User: The target is a SnoaL-like domain-containing protein from Lujinxingia.

Target sequence: MSMSAKDFLRAYNDAFIEPDVDFLVSHTSEDIRWEMVGETVIEGRAAFQEALSQMEGSTTLEMNVDTLYVTDGRGTVSGTMRTLSALGEEYHFAFCDLYEFEGDSELRVTKLTAYVITLTET

Starting nanobody, numbered sequentially along the chain: QVQLQESGGGLEQPGGSLRLSCATSGVGLIINAVGWYRQAPGKQRELVATFIEGGKIEYADFVEGRFTISRDNAKNTVYLQMNGLRPEDTAVYYCHAKMSHARVKLNFNYWGQGTQVTVSS

Predicted structure:
């Protein structure tokens, strides 16, 4: 059975936690555009894979998905997360990620646009 | 939008002191390492002092206990207290931060513009 688009997007989102580099690269198009809004744009699967090989140093303590919508090859995942830095400091974020993906039986992300806001403690 | 802003450089006499500051800012980024490097004319940039994994501090051998790195997390600022200054400490001092994107844990290296430290006789 093929994975639903909603299940695919959930699995793709979860793959960034560890990260699961093999899953991410194999489900990403050759012409991927990955934008971290306000920071950088990474274009192409080769650059995407290279960037993932640099992932280290921080630990996800908690991730709550508040919103997950999918329609017509597009999706949105939003929520909050807490992260522990390599220096032992806790951070709290809100995020909203916009996805475009293609395919039928095997889906691939073609565009990922990430918005992240640092939340202050209360 | 990461900004690393150094200040506190200047001219000093041998044996004098300076305190360098680096204010860090960046939305959605996590600091995984932060510290100071220096570069004298015609030389390669070299480590001075940095916070690394576990919050540990690494000092270059040439520091010889004269410099102290510290942080004020409330102000997102890292400091380098430089005592017992020598003419060979003359260099541009750069703030460096290794930061990761919160959502996807990508690491980026950021450098400040540098602040000049000059030690004369």
């Amino acid at each position: 059975m093929s994975m639903s688009a909603k299940d695919f997007l959930r699995a793709y989102n979860d793959a960034f936690i560890e990260p699961d580099v093999d899953f991410l690269v194999s489900h990403t198009s050759e012409d991927i555009r990955w934008e971290m809004v306000g920071e950088t744009v990474i274009e192409g699967r080769a650059a995407f894979q290279e960037a993932l090989s640099q992932m280290e140093g921080s630990t996800t303590l908690e991730m709550n998905v508040d919103t997950l919508y999918v329609t017509d090859g597009r999706g949105t995942v939003s929520g909050t997360m807490r992260t522990l830095s390599a220096l032992g400091e806790e951070y709290h974020f809100a995020f909203c990620d916009l996805y475009e993906f293609e395919g039928d039986s095997e889906l691939r992300v073609t565009k990922l646009t990430a918005y992240v806001i640092t939340l202050t403690e209360t | 939008q990461v900004q690393l802003q150094e200040s506190g450089g200047g001219l000093e006499q041998p044996g004098g002191s300076l305190r360098l500051s680096c204010a860090t800012s960046g939305v959605g980024l996590i600091i995984n390492a932060v510290g100071w490097y220096r570069q004298a004319p015609g030389k390669q940039r070299e480590l001075v002092a940095t916070f690394i994994e576990g919050g540990k501090i690494e000092y270059a051998d040439f520091v010889e206990g004269r410099f102290t790195i510290s942080r004020d997390n409330a102000k997102n600022t890292v400091y380098l207290q430089m005592n017992g200054l020598r003419p060979e400490d003359t260099a541009v001092y750069y703030c460096h931060a290794k930061m990761s994107h919160a959502r996807v844990k990508l690491n980026f290296n950021y450098w400040g513009q540098g602040t000049q430290v000059t030690v004369s006789s």

Reply: Every structure and outcome here is a computed prediction, with no assay behind it.

User: Would K98H/N107Y make the binder better?

Reply: Probably not; it looks unchanged. In CDR3, K98 forms a salt bridge with target E56, while H98 finds no steady partner. N107 hydrogen-bonds to the target backbone at Q54 and E56, whereas Y107 only rests against E56. These polar losses cost surprisingly little, and the starting design remains the current lead.

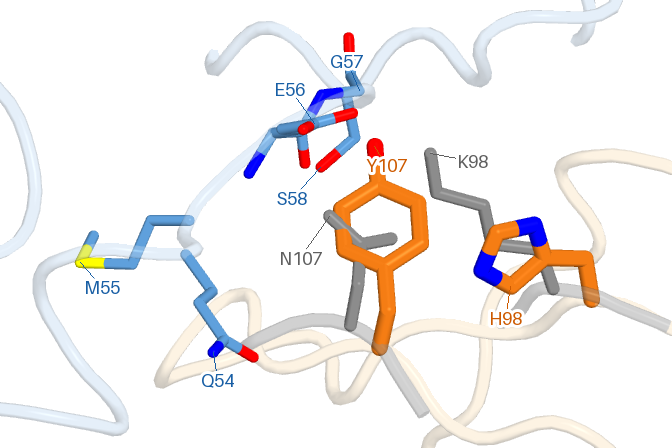
K98H/N107Y beside target Q54 through S58, with old side chains gray, new ones orange and target residues blue. Throughout, dashed lines are the polar contacts of just the one model drawn; some don't hold up in repeat predictions, and the text doesn't count them.

User: Does binding survive I30P/N32H intact?

Reply: No, it is predicted to weaken. In CDR1, I30 lies against target S58, T83, S85, Y91 and F93, but proline reaches only the aromatic rings. H32 keeps the asparagine's hydrogen bond to the target's A86 backbone and shifts from G57 toward S58 and S85. Thinner packing at position 30 may be the cost, though either swap could be responsible.

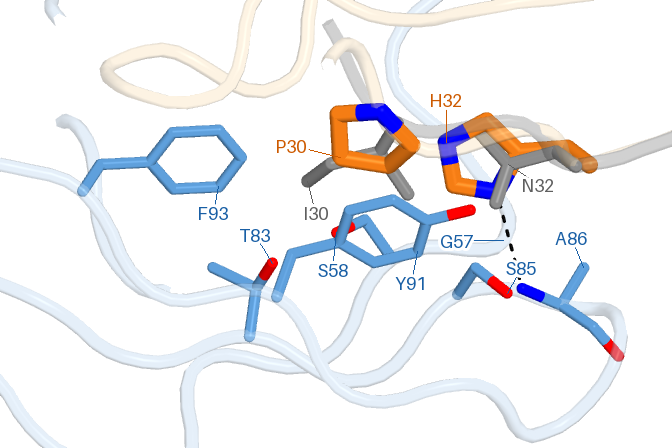
I30P/N32H with target S58, T83, S85, A86, Y91 and F93.

User: Is binding lost with L29F/N32D?

Reply: No, it's expected to be preserved. F29 in CDR1 leans on target E39 just as leucine does. D32, nearly the same shape as asparagine, still bonds to the target's A86 backbone, although it loses touch with G57. With no clear gain, neither swap is kept.

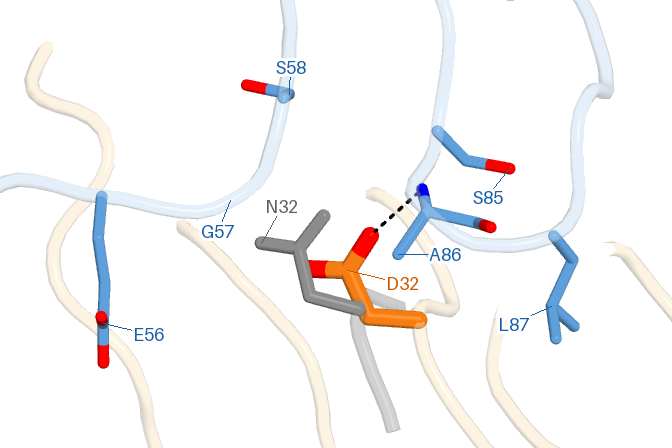
N32D with target E56 through S58 and S85 through L87.

User: Indicate whether V104T/K105Y raises, lowers, or preserves binding to the target.

Reply: Raises it, by prediction. In CDR3, V104 touches target F16 and W34, while T104 touches W34 and M36. K105 runs along target M55, S58 and T59 and bonds to the I17 backbone; Y105 keeps M55 and hydrogen-bonds to T60. A ring tipped with a hydroxyl may suit this partly greasy, partly polar patch, but the credit belongs to the pair. This mutant becomes the current lead.

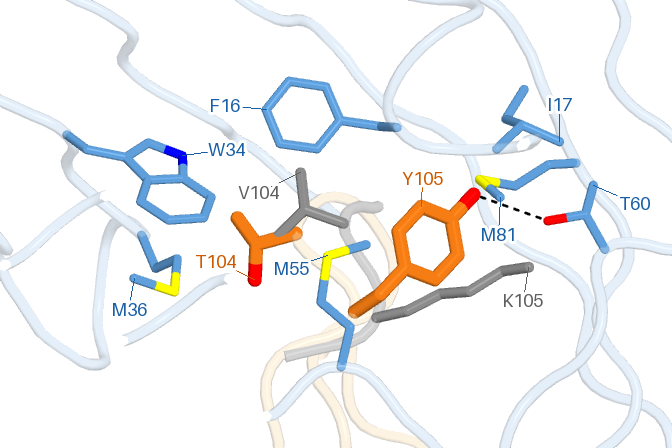
V104T/K105Y with target F16, I17, W34, M36, M55 and T60.

User: Would I52L make the binder better?

Reply: Probably not; it looks unchanged. I52 in CDR2 only grazes target L87, and leucine brushes A86 and L87 just as lightly. Exchanging similar hydrophobic side chains at the rim presumably matters little, and the current lead stays.

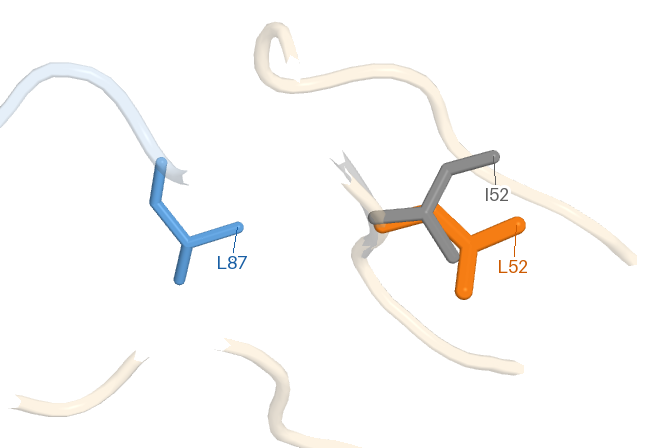
I52L beside target L87.

User: Does binding survive A102S/R103K intact?

Reply: No, it weakens in the prediction. In CDR3, S102 meets target F93 as alanine does. K103 retains arginine's hydrogen bond to target N13, salt bridge with D97 and packing on F95, but trades V116 for M81. Arginine's broad, flat tip may fit better, or serine's hydroxyl may be unwelcome beside an aromatic ring.

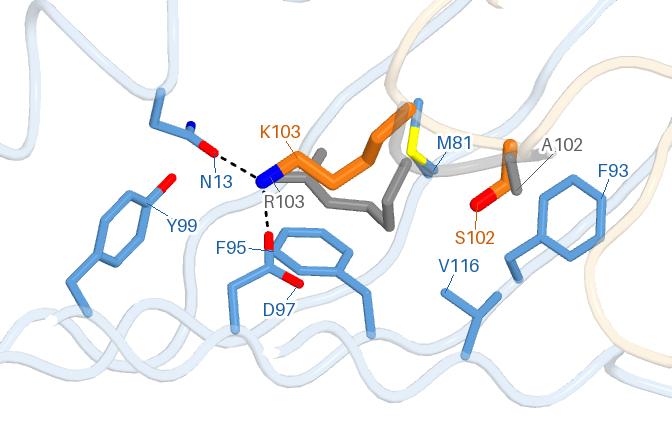
A102S/R103K with target N13, M81, F93, F95, D97 and V116.

User: Is binding lost with L29F/L106I?

Reply: No, a gain is predicted. F29 again rests on target E39. In CDR3, L106 contacts target W34, M36 and A51; isoleucine gives up M36 and reaches L52 and M55. Its different branching may fit this hydrophobic patch better. Since L29F brings no gain alongside N32D, L106I is the likelier contributor, though it is never tested alone. Both swaps join the current lead.

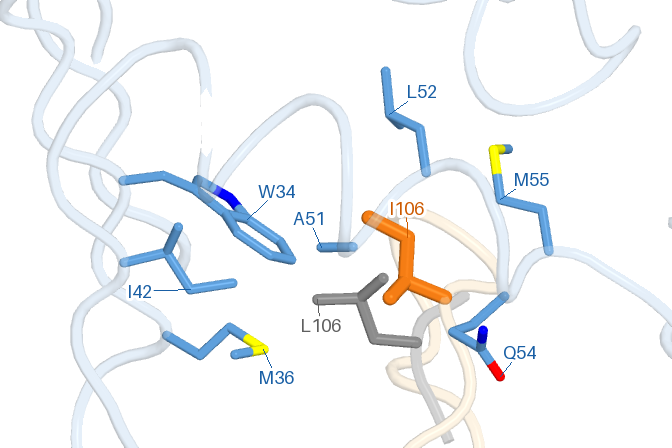
L106I with target W34, M36, A51, L52 and M55.

User: Indicate whether E53V raises, lowers, or preserves binding to the target.

Reply: Lowers it, as modelled. Glutamate and valine at this CDR2 position both merely skim target A86, so the local contacts don't explain the drop. Farther away, CDR3 rearranges, with R103 losing target M81, Y105 losing I17 and I106 losing L52, while other contacts form. The effect may be indirect.

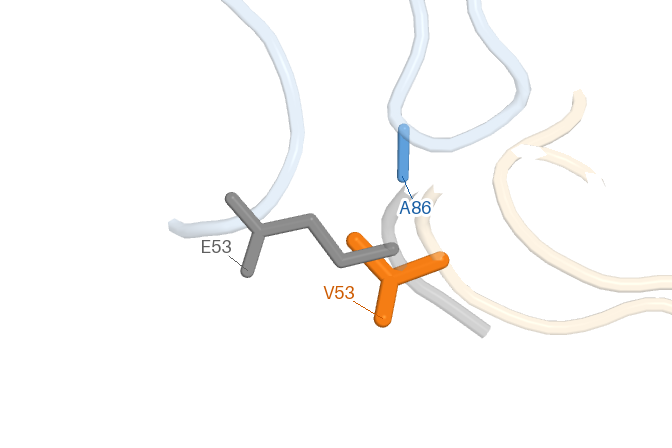
E53V beside target A86.

User: Would V27I/Y105L make the binder better?

Reply: Probably not; it looks unchanged. I27 in CDR1 meets target I117 as valine does. In the current lead, Y105 spans target I17, S58, T60, M81 and T83, hydrogen-bonding to both threonines, whereas leucine touches only S58. That so much can go without a clear penalty suggests tyrosine is not essential here. The current lead stands.

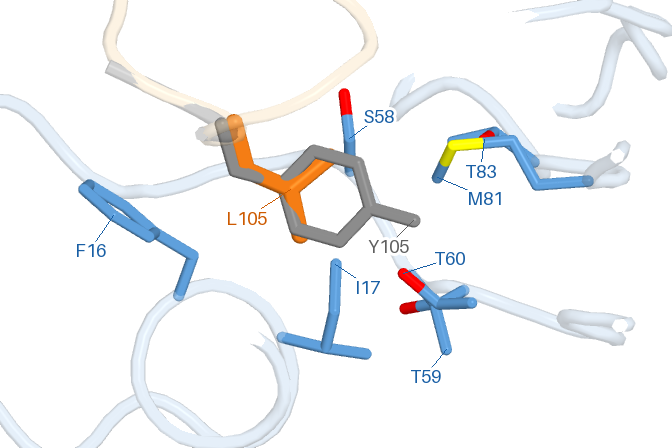
Y105L with target I17, S58, T60, M81 and T83.

User: Does binding survive F51W intact?

Reply: No, it is predicted to weaken sharply. F51 in CDR2 sits against target L87, but tryptophan makes no lasting contact and the whole nanobody shifts. Binder E53 picks up target S85, L87 and E89, while V2, V27 and G28 lose their holds on target E39, I117 and T118. The larger ring probably cannot fit the original arrangement.

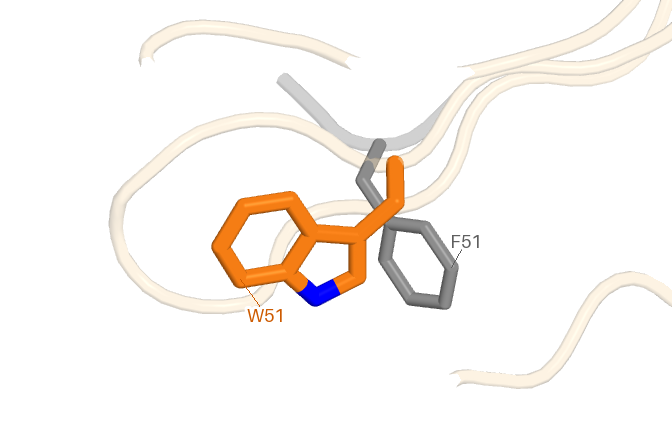
F51W, with the previous binder overlaid on the new pose.

User: Is binding lost with T104V/F108Y?

Reply: Yes, computed binding declines steeply. V104 touches target F16 and W34, as threonine does in the current lead. F108 in CDR3 lies on target M36 and I42, while tyrosine keeps only M36. The added hydroxyl may sit poorly on that nonpolar surface, but undoing the earlier V104T swap could also contribute.

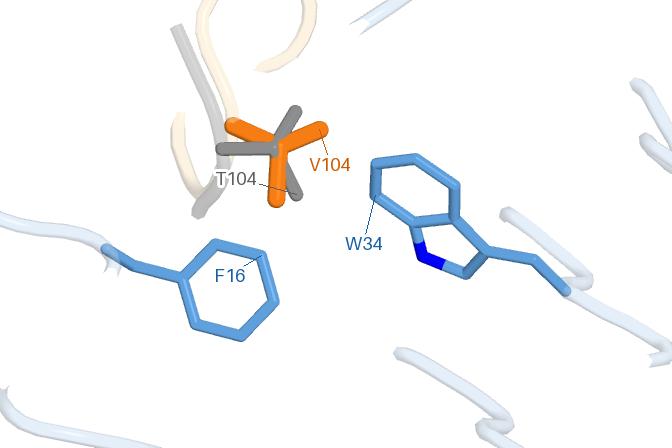
T104V with target F16 and W34.

User: Indicate whether S100A raises, lowers, or preserves binding to the target.

Reply: Raises it, according to the prediction. S100 in CDR3 hydrogen-bonds to target S58, which alanine hardly reaches. Elsewhere, binder N32 gains target G57, H101 gains V116 and R103 gains A114, though Y105 and I106 each give up some contact. Removing the hydroxyl may let the loops settle more favorably, outweighing the lost bond. S100A enters the current lead.

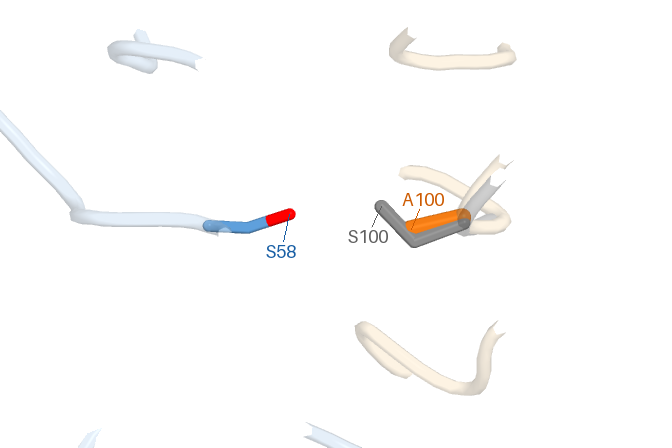
S100A beside target S58.

User: Would H101Y/I106V make the binder better?

Reply: Probably not; it looks far worse. In CDR3, Y101 keeps histidine's contacts with target M36 and V116 and adds packing and a hydrogen bond at A114. V106 keeps target W34, A51 and L52 and adds M55. However, binder R103 loses target M81 and A114. Tyrosine may crowd the arginine, or valine may fill its site less well, despite the added contacts.

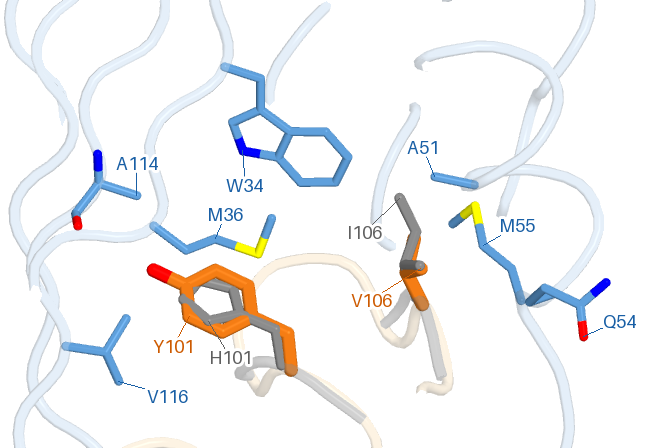
H101Y/I106V with target W34, M36, A51, M55, A114 and V116.

User: Does binding survive Y110S intact?

Reply: No, the modelled binding weakens greatly. Y110, near the end of CDR3, hydrogen-bonds to target E39. Serine also carries a hydroxyl but is apparently too short to reach, and it makes no stable target contact. The ring may also support the loop's shape, which would help explain so large a loss.

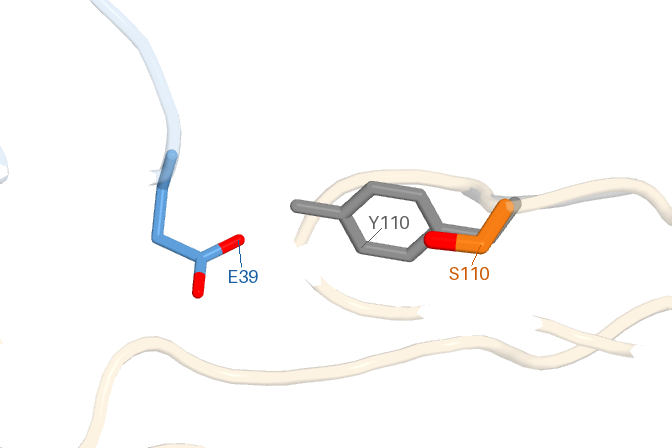
Y110S beside target E39.

User: Is binding lost with G28R/R103V?

Reply: Yes, binding is expected to decline. In CDR1, the G28 backbone bonds to target T118, whereas R28 bonds to the V116 backbone. V103 still touches target M81 and F95, but loses arginine's salt bridge with D97, hydrogen bond to N13 and packing on A114 and V116. Leaving those polar groups unpartnered is a plausible cause, though replacing the flexible glycine may hurt too.

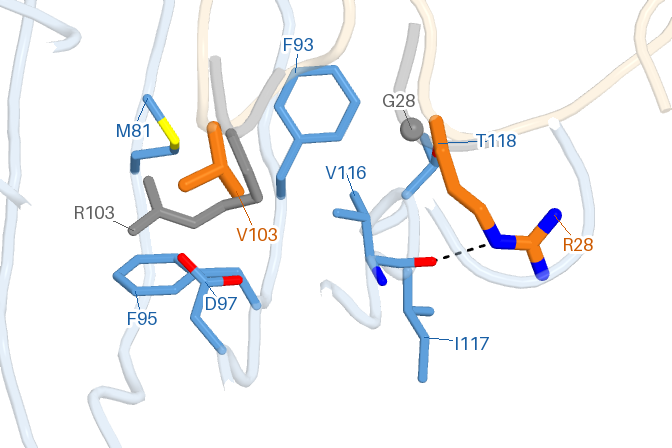
G28R/R103V with target M81, F95, D97, V116 and T118.

User: Indicate whether N32M/N107L raises, lowers, or preserves binding to the target.

Reply: Lowers it, by a large predicted margin. M32 still touches target G57 and A86, but lacks asparagine's hydrogen bonds to S58 and the A86 backbone. L107 rests on target E56, without the bonds to the Q54 and E56 backbone. Nonpolar side chains probably leave these groups unsatisfied. Since N107Y is tolerated in an earlier mutant, position 32 may matter more, although the swaps are not separated.

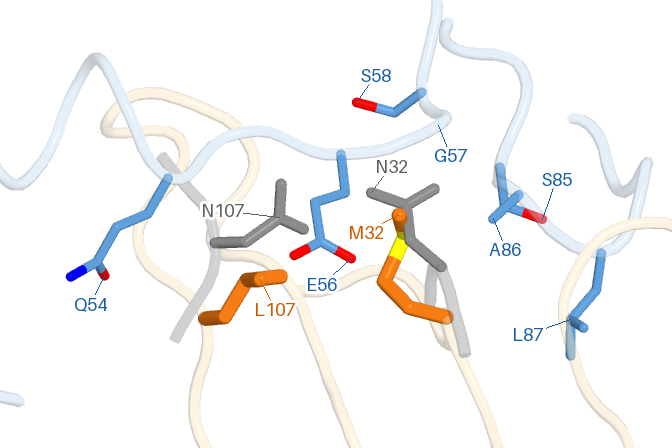
N32M/N107L with target Q54, E56, G57, S58 and A86.

User: Which design is best overall, and what does this target want from a binder?

Reply: The best carries L29F/S100A/V104T/K105Y/L106I. It is predicted to bind far better than the starting nanobody, with a confidently modelled interface.

Its sequence: QVQLQESGGGLEQPGGSLRLSCATSGVGFIINAVGWYRQAPGKQRELVATFIEGGKIEYADFVEGRFTISRDNAKNTVYLQMNGLRPEDTAVYYCHAKMAHARTYINFNYWGQGTQVTVSS

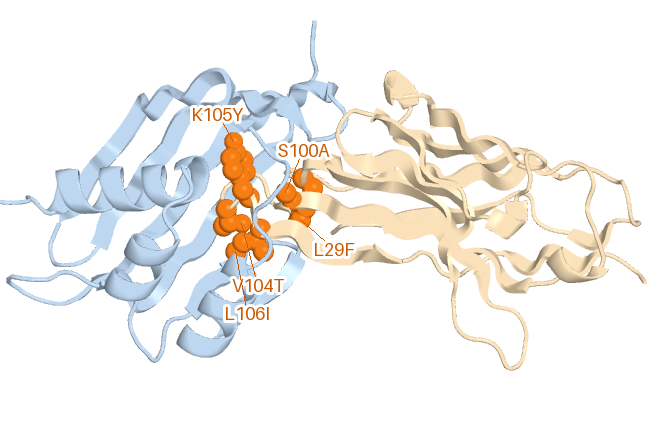
The whole final complex, with the target pale blue, the binder pale orange and side chains that differ from the start as orange spheres.

CDR3 carries much of the interface. The predictions favor arginine at 103, reaching target D97 and N13 while lying against F95. They favor hydrophobic side chains of the right shape nearby: I106 against target W34, A51 and L52, and F108 against M36 and I42. Histidine at 101, alanine at 102, and threonine with tyrosine at 104 and 105 complete the favored loop, although leucine at 105 is tolerated alongside V27I. Most of these preferences rest on paired swaps.

In CDR1, the predictions favor I30 against target Y91 and F93, and a compact polar residue at 32 that can bond to the target's A86 backbone.

The clearest evidence comes from single swaps, which favor alanine over serine at 100, tyrosine at 110 to reach target E39, phenylalanine at 51 against target L87, and glutamate over valine at 53. The changes to avoid are more bulk at 51, a short side chain at 110, and nonpolar replacements for both asparagines at 32 and 107. Extra contacts alone do not ensure better predicted binding.